Mutating a helical minibinder against a Eubacteriales phosphoesterase

The target, a phosphoesterase from Eubacteriales or possibly one domain of it: MKTIFCFSDLHNAAISEWYRGVMEESDYIFFAGDGIFGVTRTLENVADKIYAVGGNSDNSLYPEELVVDVEKVRFLIVHGHRFYDKLDLVYRAKEVGADCVCFGHTHSYSDETYDGVRLINDGSFSHSVTGDVGYVYIVVEGKNIFANFVKTGDFR

The starting binder: QDEEERVRELIREFLEFNASSQQSFFREVLEAYEEFEEEDGDDEEALEEFAEKVAEDFDLYMLMLLRNLEIFLRVLERKREEEEEEEQ

A model of the two together, with the target as the first chain:
């Protein structure tokens, strides 16, 4: 069994002690872009488990996608800003053999499956007009996934 | 005291994590049930597949609940250790 902390769109927001604790105890940390600089500085002590891609507001030197195998599940991590719709994400996932895409960009949480590819938008760790301020916590065992969107601060 | 307010925040965040986990499990079970009804709601093979899916989802949900508790206890312990160091 493996655990994943999946988030994006941090921008200039701080990561509180509680969420740092959750991240540090996770097996994997997926960051789907927009604020990668703050993530790598804050989480230096667990850098070896961070899988981060650049978003539209990050420096272009960061990778735009990563493929990560967790148990028997292949994840594609992208920010999402270079994709027009969900069909584009499915096509890219199939090109790299990914079972699941983790992305952000829209600041709006969703978890849907299209043509055998699971698409998880992690919302936003900083701001969301739809109230989707939070992250997605994922448990993987073999080929099985359980994903949980956790709100982090509507009333902070 | 500031310490009491910090502990209340940690408890609230822990409870919100648990509530989110429960909502996610309910959603997964409902989706599995809808798939069962859509395909072959009275077929014995379809019923067995639904039962297996629910059992797998329940196992992962229980692991997530246990993980939530472990994280909570470790964060509380780390905070207690930091405060003791500050007092020394």
């Amino acid at each position: 069994m493996k655990t994943i902390f999946c988030f994006s769109d941090l921008h200039n927001a701080a990561i509180s002690e509680w969420y740092r604790g959750v991240m540090e105890e996770s097996d994997y940390i997926f960051f789907a872009g927009d604020g990668i600089f703050g993530v790598t500085r804050t989480l230096e002590n667990v850098a070896d488990k961070i899988y981060a891609v650049g978003g539209n507001s990050d420096n272009s030197l960061y990778p735009e996608e990563l493929v990560v195998d967790v148990e028997k599940v292949r994840f594609l991590i992208v920010h999402g800003h270079r994709f027009y719709d969900k069909l584009d994400l499915v096509y890219r996932a199939k090109e790299v053999g990914a079972d699941c895409v983790c992305f952000g960009h829209t600041h709006s949480y969703s978890d849907e499956t299209y043509d055998g590819v699971r698409l998880i938008n992690d919302g936003s760790f900083s701001h969301s007009v739809t109230g989707d301020v939070g992250y997605v916590y994922i448990v993987v065992e073999g080929k099985n996934i359980f994903a949980n969107f956790v709100k982090t601060g509507d009333f902070r | 005291q500031d310490e009491e307010e910090r502990v209340r925040e940690l408890i609230r965040e822990f409870l919100e994590f648990n509530a989110s986990s429960q909502q996610s499990f309910f959603r997964e079970v409902l989706e599995a049930y809808e798939e069962f009804e859509e395909e072959d709601g009275d077929d014995e093979e379809a019923l067995e597949e639904f039962a297996e899916k629910v059992a797998e989802d329940f196992d992962l949900y229980m692991l997530m609940l246990l993980r939530n508790l472990e994280i909570f206890l470790r964060v509380l312990e780390r905070k207690r250790e930091e405060e003791e160091e500050e007092e020394q």

The binder lays two helices across a partly hydrophobic site. On one side, target strands present Y137, V139, F146, N148 and V150, with D111 and R118 at the edge. On the other, a target helix presents W18, Y19, V22 and E25. Nothing here is measured: every structure and outcome is a computed prediction. Each variant is compared with the template, the best design so far.

1. E28->H/M64->R. Binder E28, in helix 1, pairs with target R118 and packs on F146, close to the like-charged D111. Binder M64, in helix 2, rests on target Y137, V139, F146 and N148. The pair is predicted to diminish binding and is dropped. No reliable pose emerges. Putting a charge on a greasy patch is a plausible cause, but the two mutations cannot be separated here.

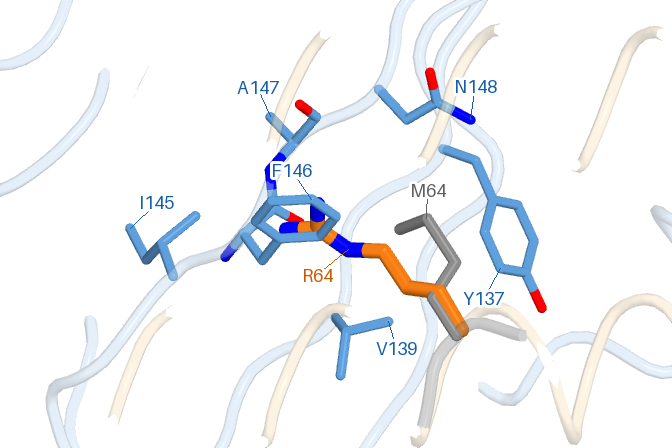
M64->R overlaid on the template's pose near target Y137, V139 and F146, with the old side chain gray, the new one orange and target residues blue. These views use one predicted model apiece and draw its polar contacts as dashes; the description keeps to bonds found in a majority of the models.

2. E56->A/R67->I. Both lie in binder helix 2, where E56 grazes target N144, while R67 hydrogen-bonds to the backbone of target E25 and leans on Y137. This variant is less likely to bind, by the model, so the template stands. Its placement is uncertain, but isoleucine cannot donate a side-chain hydrogen bond, which may matter.

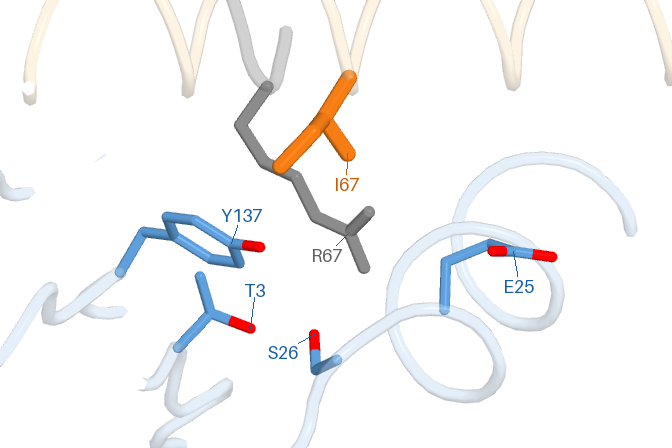
R67->I beside target T3, E25 and Y137.

3. E28->Q/R67->K. These replace the binder's salt bridge partner for target R118 and its donor to the target E25 backbone. The combination is predicted to be advantageous and becomes the template. Q28 still packs on target F146, and K67 keeps the backbone bond while trading target Y137 for T3. Relieving repulsion from target D111 may outweigh the lost salt bridge, although neither mutation is tested alone.

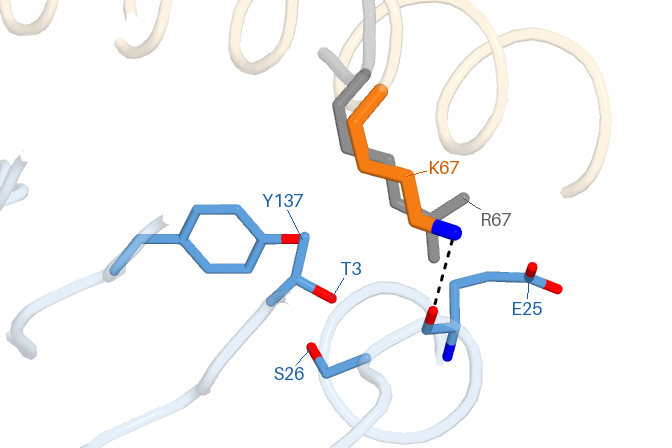
R67->K with target T3, E25 and Y137.

4. F72->L. Binder F72, in helix 2, packs against target W18. The mutation is predicted to be severely damaging and is not kept. The model cannot place the variant with confidence. This template may depend on the broad ring-to-ring contact, which the smaller leucine would not reproduce.

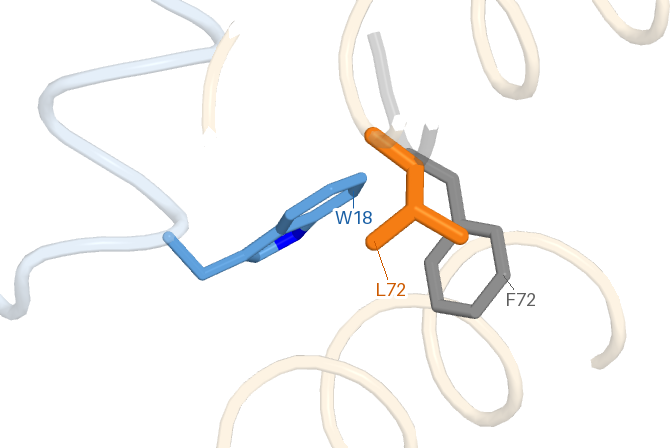
F72->L next to target W18.

5. Q28->Y. Binder Q28 lies against target F146 at the edge of the strands. With tyrosine, the design is far less likely to bind, by the model, and glutamine stays. There is no dependable pose to inspect, but a rigid ring may fit poorly between target F146 and R118.

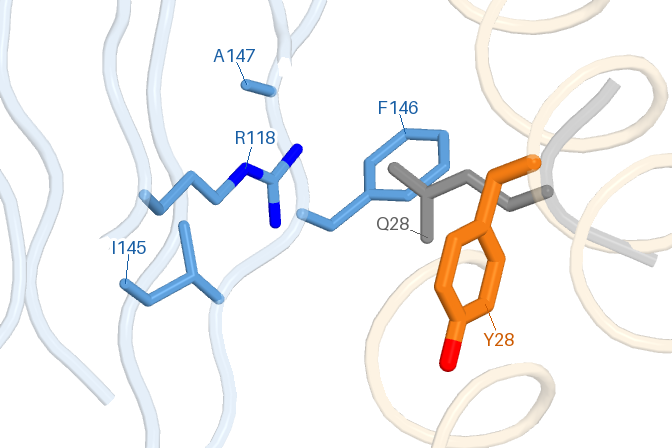
Q28->Y overlaid on the template's pose, with target R118, F146 and A147.

6. Y61->M. Binder Y61, in helix 2, also packs on target F146. Methionine is predicted to boost binding and is carried forward. It keeps that contact, while binder E13 picks up target F155 and binder S24 loses its packing on target N148. A flexible hydrophobic chain may settle against the ring more easily than tyrosine does.

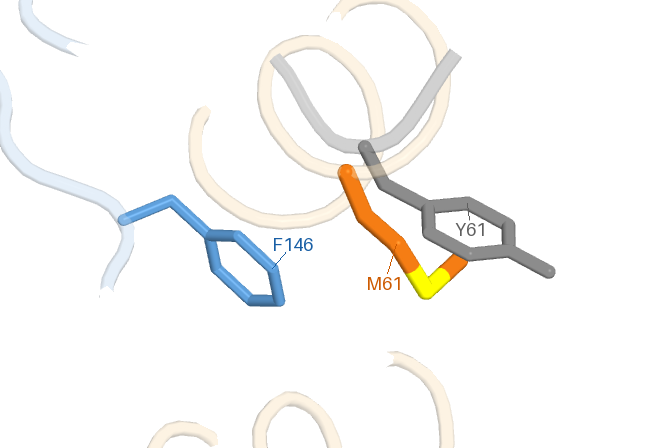
Y61->M against target F146.

7. S20->G. In this template, binder S20 in helix 1 only brushes target N148, F149 and V150. The model predicts that glycine sharply diminishes binding, so serine remains. No convincing pose results, and such light contacts do not explain the loss. Glycine's tendency to loosen a helix might contribute in this sequence.

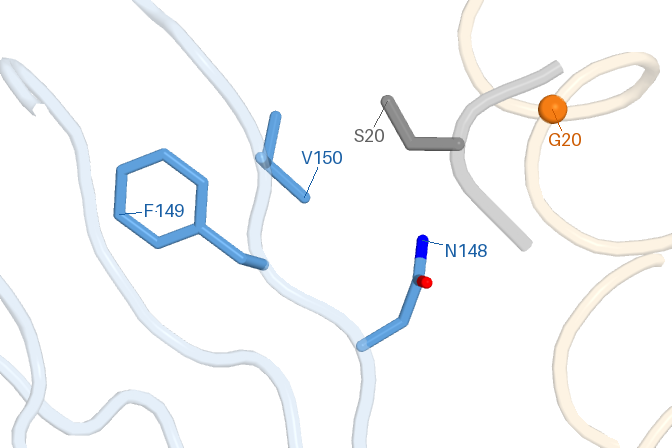
S20->G beside target N148, F149 and V150.

8. M64->R. Binder M64 covers target Y137, I138, V139, F146 and N148. On its own, arginine is predicted to be highly damaging, and the template is unchanged. The complex again lacks a trustworthy pose. The likely problem is burying a long, charged side chain on a mostly nonpolar surface, which also fits variant 1.

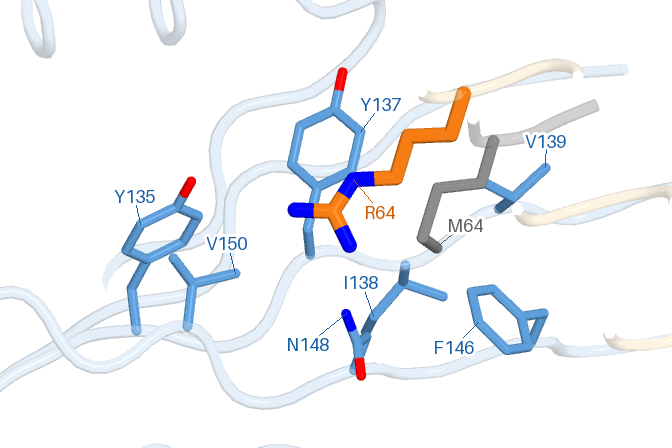
M64->R among target Y137, V139, F146 and N148.

9. S21->N/S24->F. Both helix 1 serines hydrogen-bond to target N148, and binder S24 also packs on target F146. Predicted binding diminishes greatly, and the pair is discarded. With no secure pose, I can only infer that larger side chains crowd the close approach of helix to strand; either could be responsible.

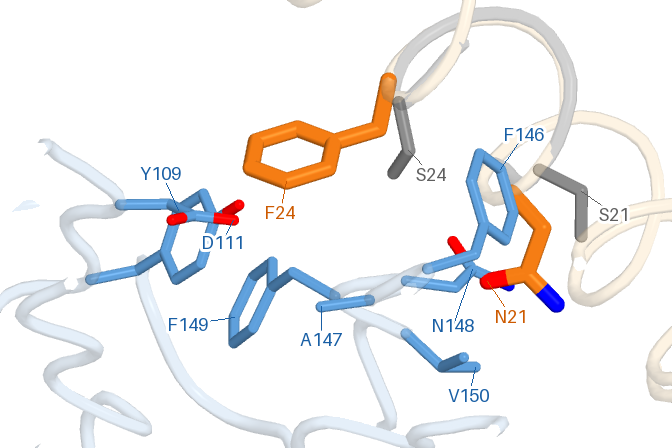
S21->N/S24->F overlaid on the template's pose near target F146, N148 and F149.

10. D57->L. Binder D57, in helix 2, sits at the fringe of target I145 and F146. The variant is more likely to bind, by the model, and takes over as template. Leucine makes equally little contact, but binder R6 gains a salt bridge to target E17, and binder S24 and E56 now pack on target N148 and N144, respectively. The benefit may be indirect, since leucine favors a helix and removes a charge beside hydrophobic residues.

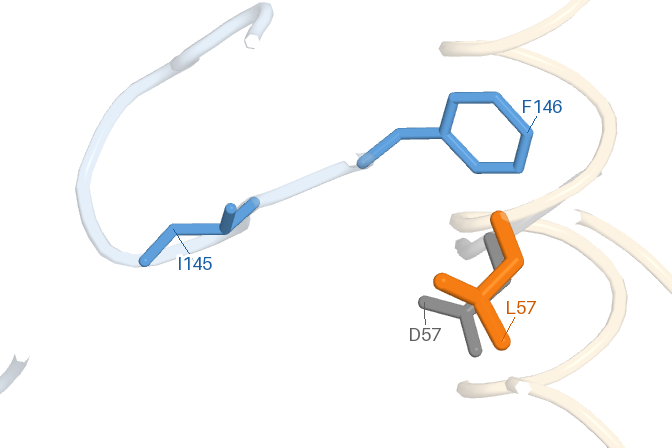
D57->L near target I145 and F146.

11. Q28->M/R74->Y. Binder Q28 now hydrogen-bonds to target R118 and the A147 backbone as well as packing on F146. Binder R74, in helix 2, forms a salt bridge with target E25. Together the mutations are predicted to be very damaging, and neither is retained. M28 packs on target F146 and A147 without the hydrogen bonds. Y74 packs on target G21 and E25 and bonds to E24, but the salt bridge is gone. The new contacts apparently fail to repay the polar ones lost at both ends of the site.

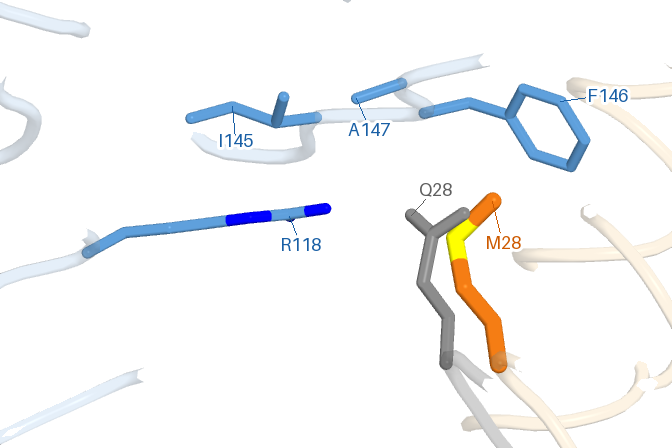
Q28->M with target R118, F146 and A147.

12. F17->Y/F25->I. In binder helix 1, F17 packs on target Y137 and V150 and bonds through its backbone to N148, while F25 rests on target F146. By the model, this variant is much less likely to bind, so both phenylalanines stay. Its pose is unresolved. Burying a hydroxyl at 17 or losing the flat ring at 25 could each spoil the packing.

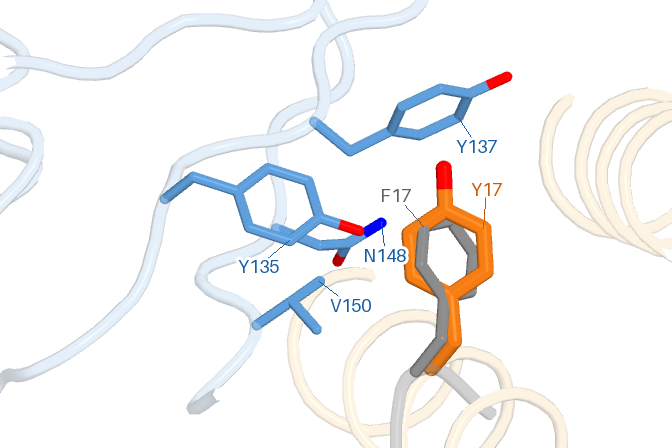
F17->Y near target Y135, Y137, N148 and V150.

13. E13->G/M64->G. Binder E13, in helix 1, packs on target W18 and Y19 and hydrogen-bonds to the latter; binder M64 still covers the patch around target V139. Removing both side chains is predicted to boost binding, giving a new template. The G13 backbone bonds to target W18, binder F14 joins that ring, and binder E16 takes over the bond to target Y19. G64 hardly reaches target Y137 and V139. The helices may be seating differently with less bulk, though neither glycine can be credited alone. The earlier trouble at 64 thus probably comes from adding arginine more than from losing methionine.

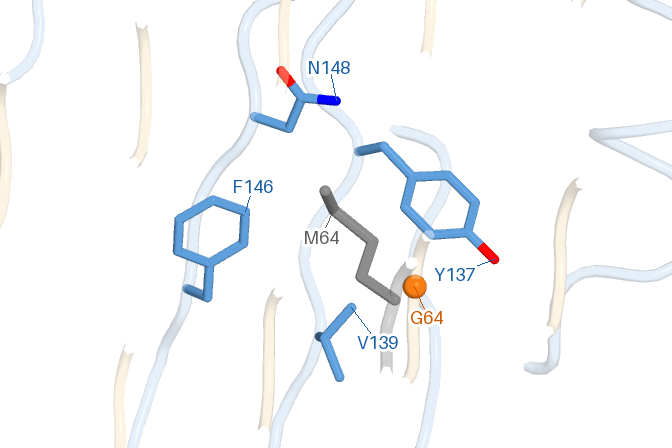
M64->G facing target Y137, V139, F146 and N148.

14. S20->G/R27->K/E56->N/V75->E. In binder helix 1, S20 now bonds to the backbone of target F149 and K151 and packs on V150, while R27 bonds to and packs on target Y109. In helix 2, E56 skims target N144 and V75 touches target E17. The set is predicted to be advantageous, and all four are adopted. K27 bonds to the target D111 backbone and N56 packs on target N144. G20 makes little contact, and E75 sits near the like-charged target E17. The new contacts at 27 and 56 may offset these apparent costs, but no mutation is isolated. Glycine at 20, damaging in variant 7, is accommodated in this company.

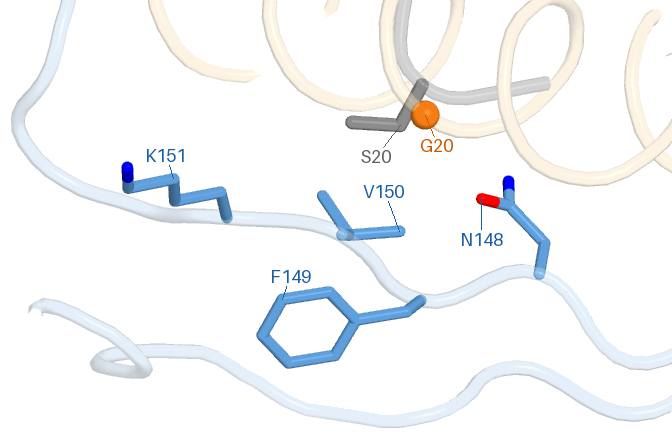
S20->G alongside target N148, F149, V150 and K151.

15. L47->V/F72->L. In binder helix 2, L47 has no consistent contact with the target, and F72 packs on target W18. The pair is predicted to be tolerated, with essentially no change, so the template is kept. V47 stays clear of the target and L72 still packs on its W18. Unlike in variant 4, binder F14 and G13 also engage that tryptophan in this template, perhaps making the ring at 72 less critical.

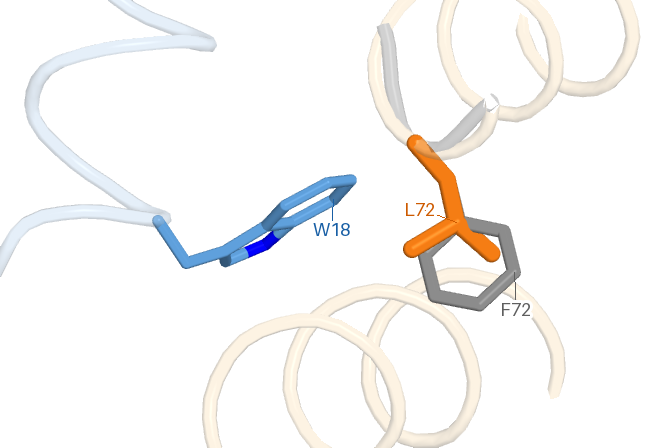
F72->L beside target W18.

The best design overall is variant 14, which has a confidently modelled interface and is far more likely to bind than the start, by the model: QDEEERVRELIRGFLEFNAGSQQSFFKQVLEAYEEFEEEDGDDEEALEEFAEKVANLFDLMMLGLLKNLEIFLRELERKREEEEEEEQ

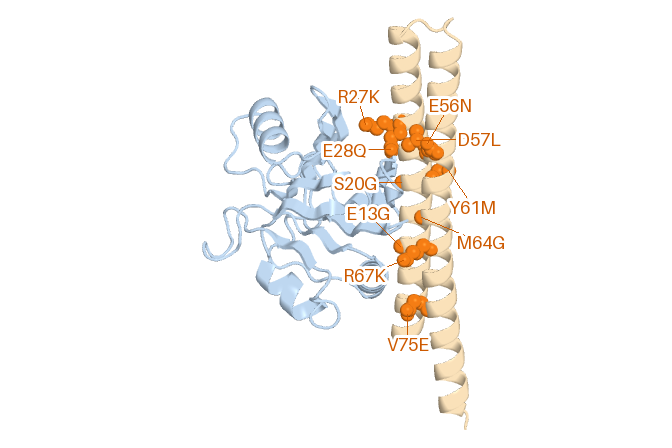
The final complex, with the target pale blue, the binder pale orange and side chains that differ from the start as orange spheres.

The predictions favor hydrophobic cover over two parts of this target. On the strands, binder F17 packs on target Y137 and V150, while binder F25, L60 and M61 gather around target F146. On the helix, target W18 is surrounded by binder L10, F14, I71 and F72, with leucine passing at 72 only in the later template. Compact residues seem to suit the close approaches: serines at binder 21 and 24 along the strand bearing target N148, and glycines, introduced together, at 13 and 64.

Around the rim, the model favors matched polar groups: binder Q28 for target R118 and the A147 backbone, binder E16 for target Y19, and binder R6 and R74 for target E17 and E25. It disfavors arginine at binder 64 and tyrosine at 28 and, on the evidence of paired mutations, larger residues at 21 and 24 or trading rim hydrogen bonds and salt bridges for packing. Mutations at binder 20 and 72 have predicted effects that vary with the rest of the sequence, so they need judging afresh in each template.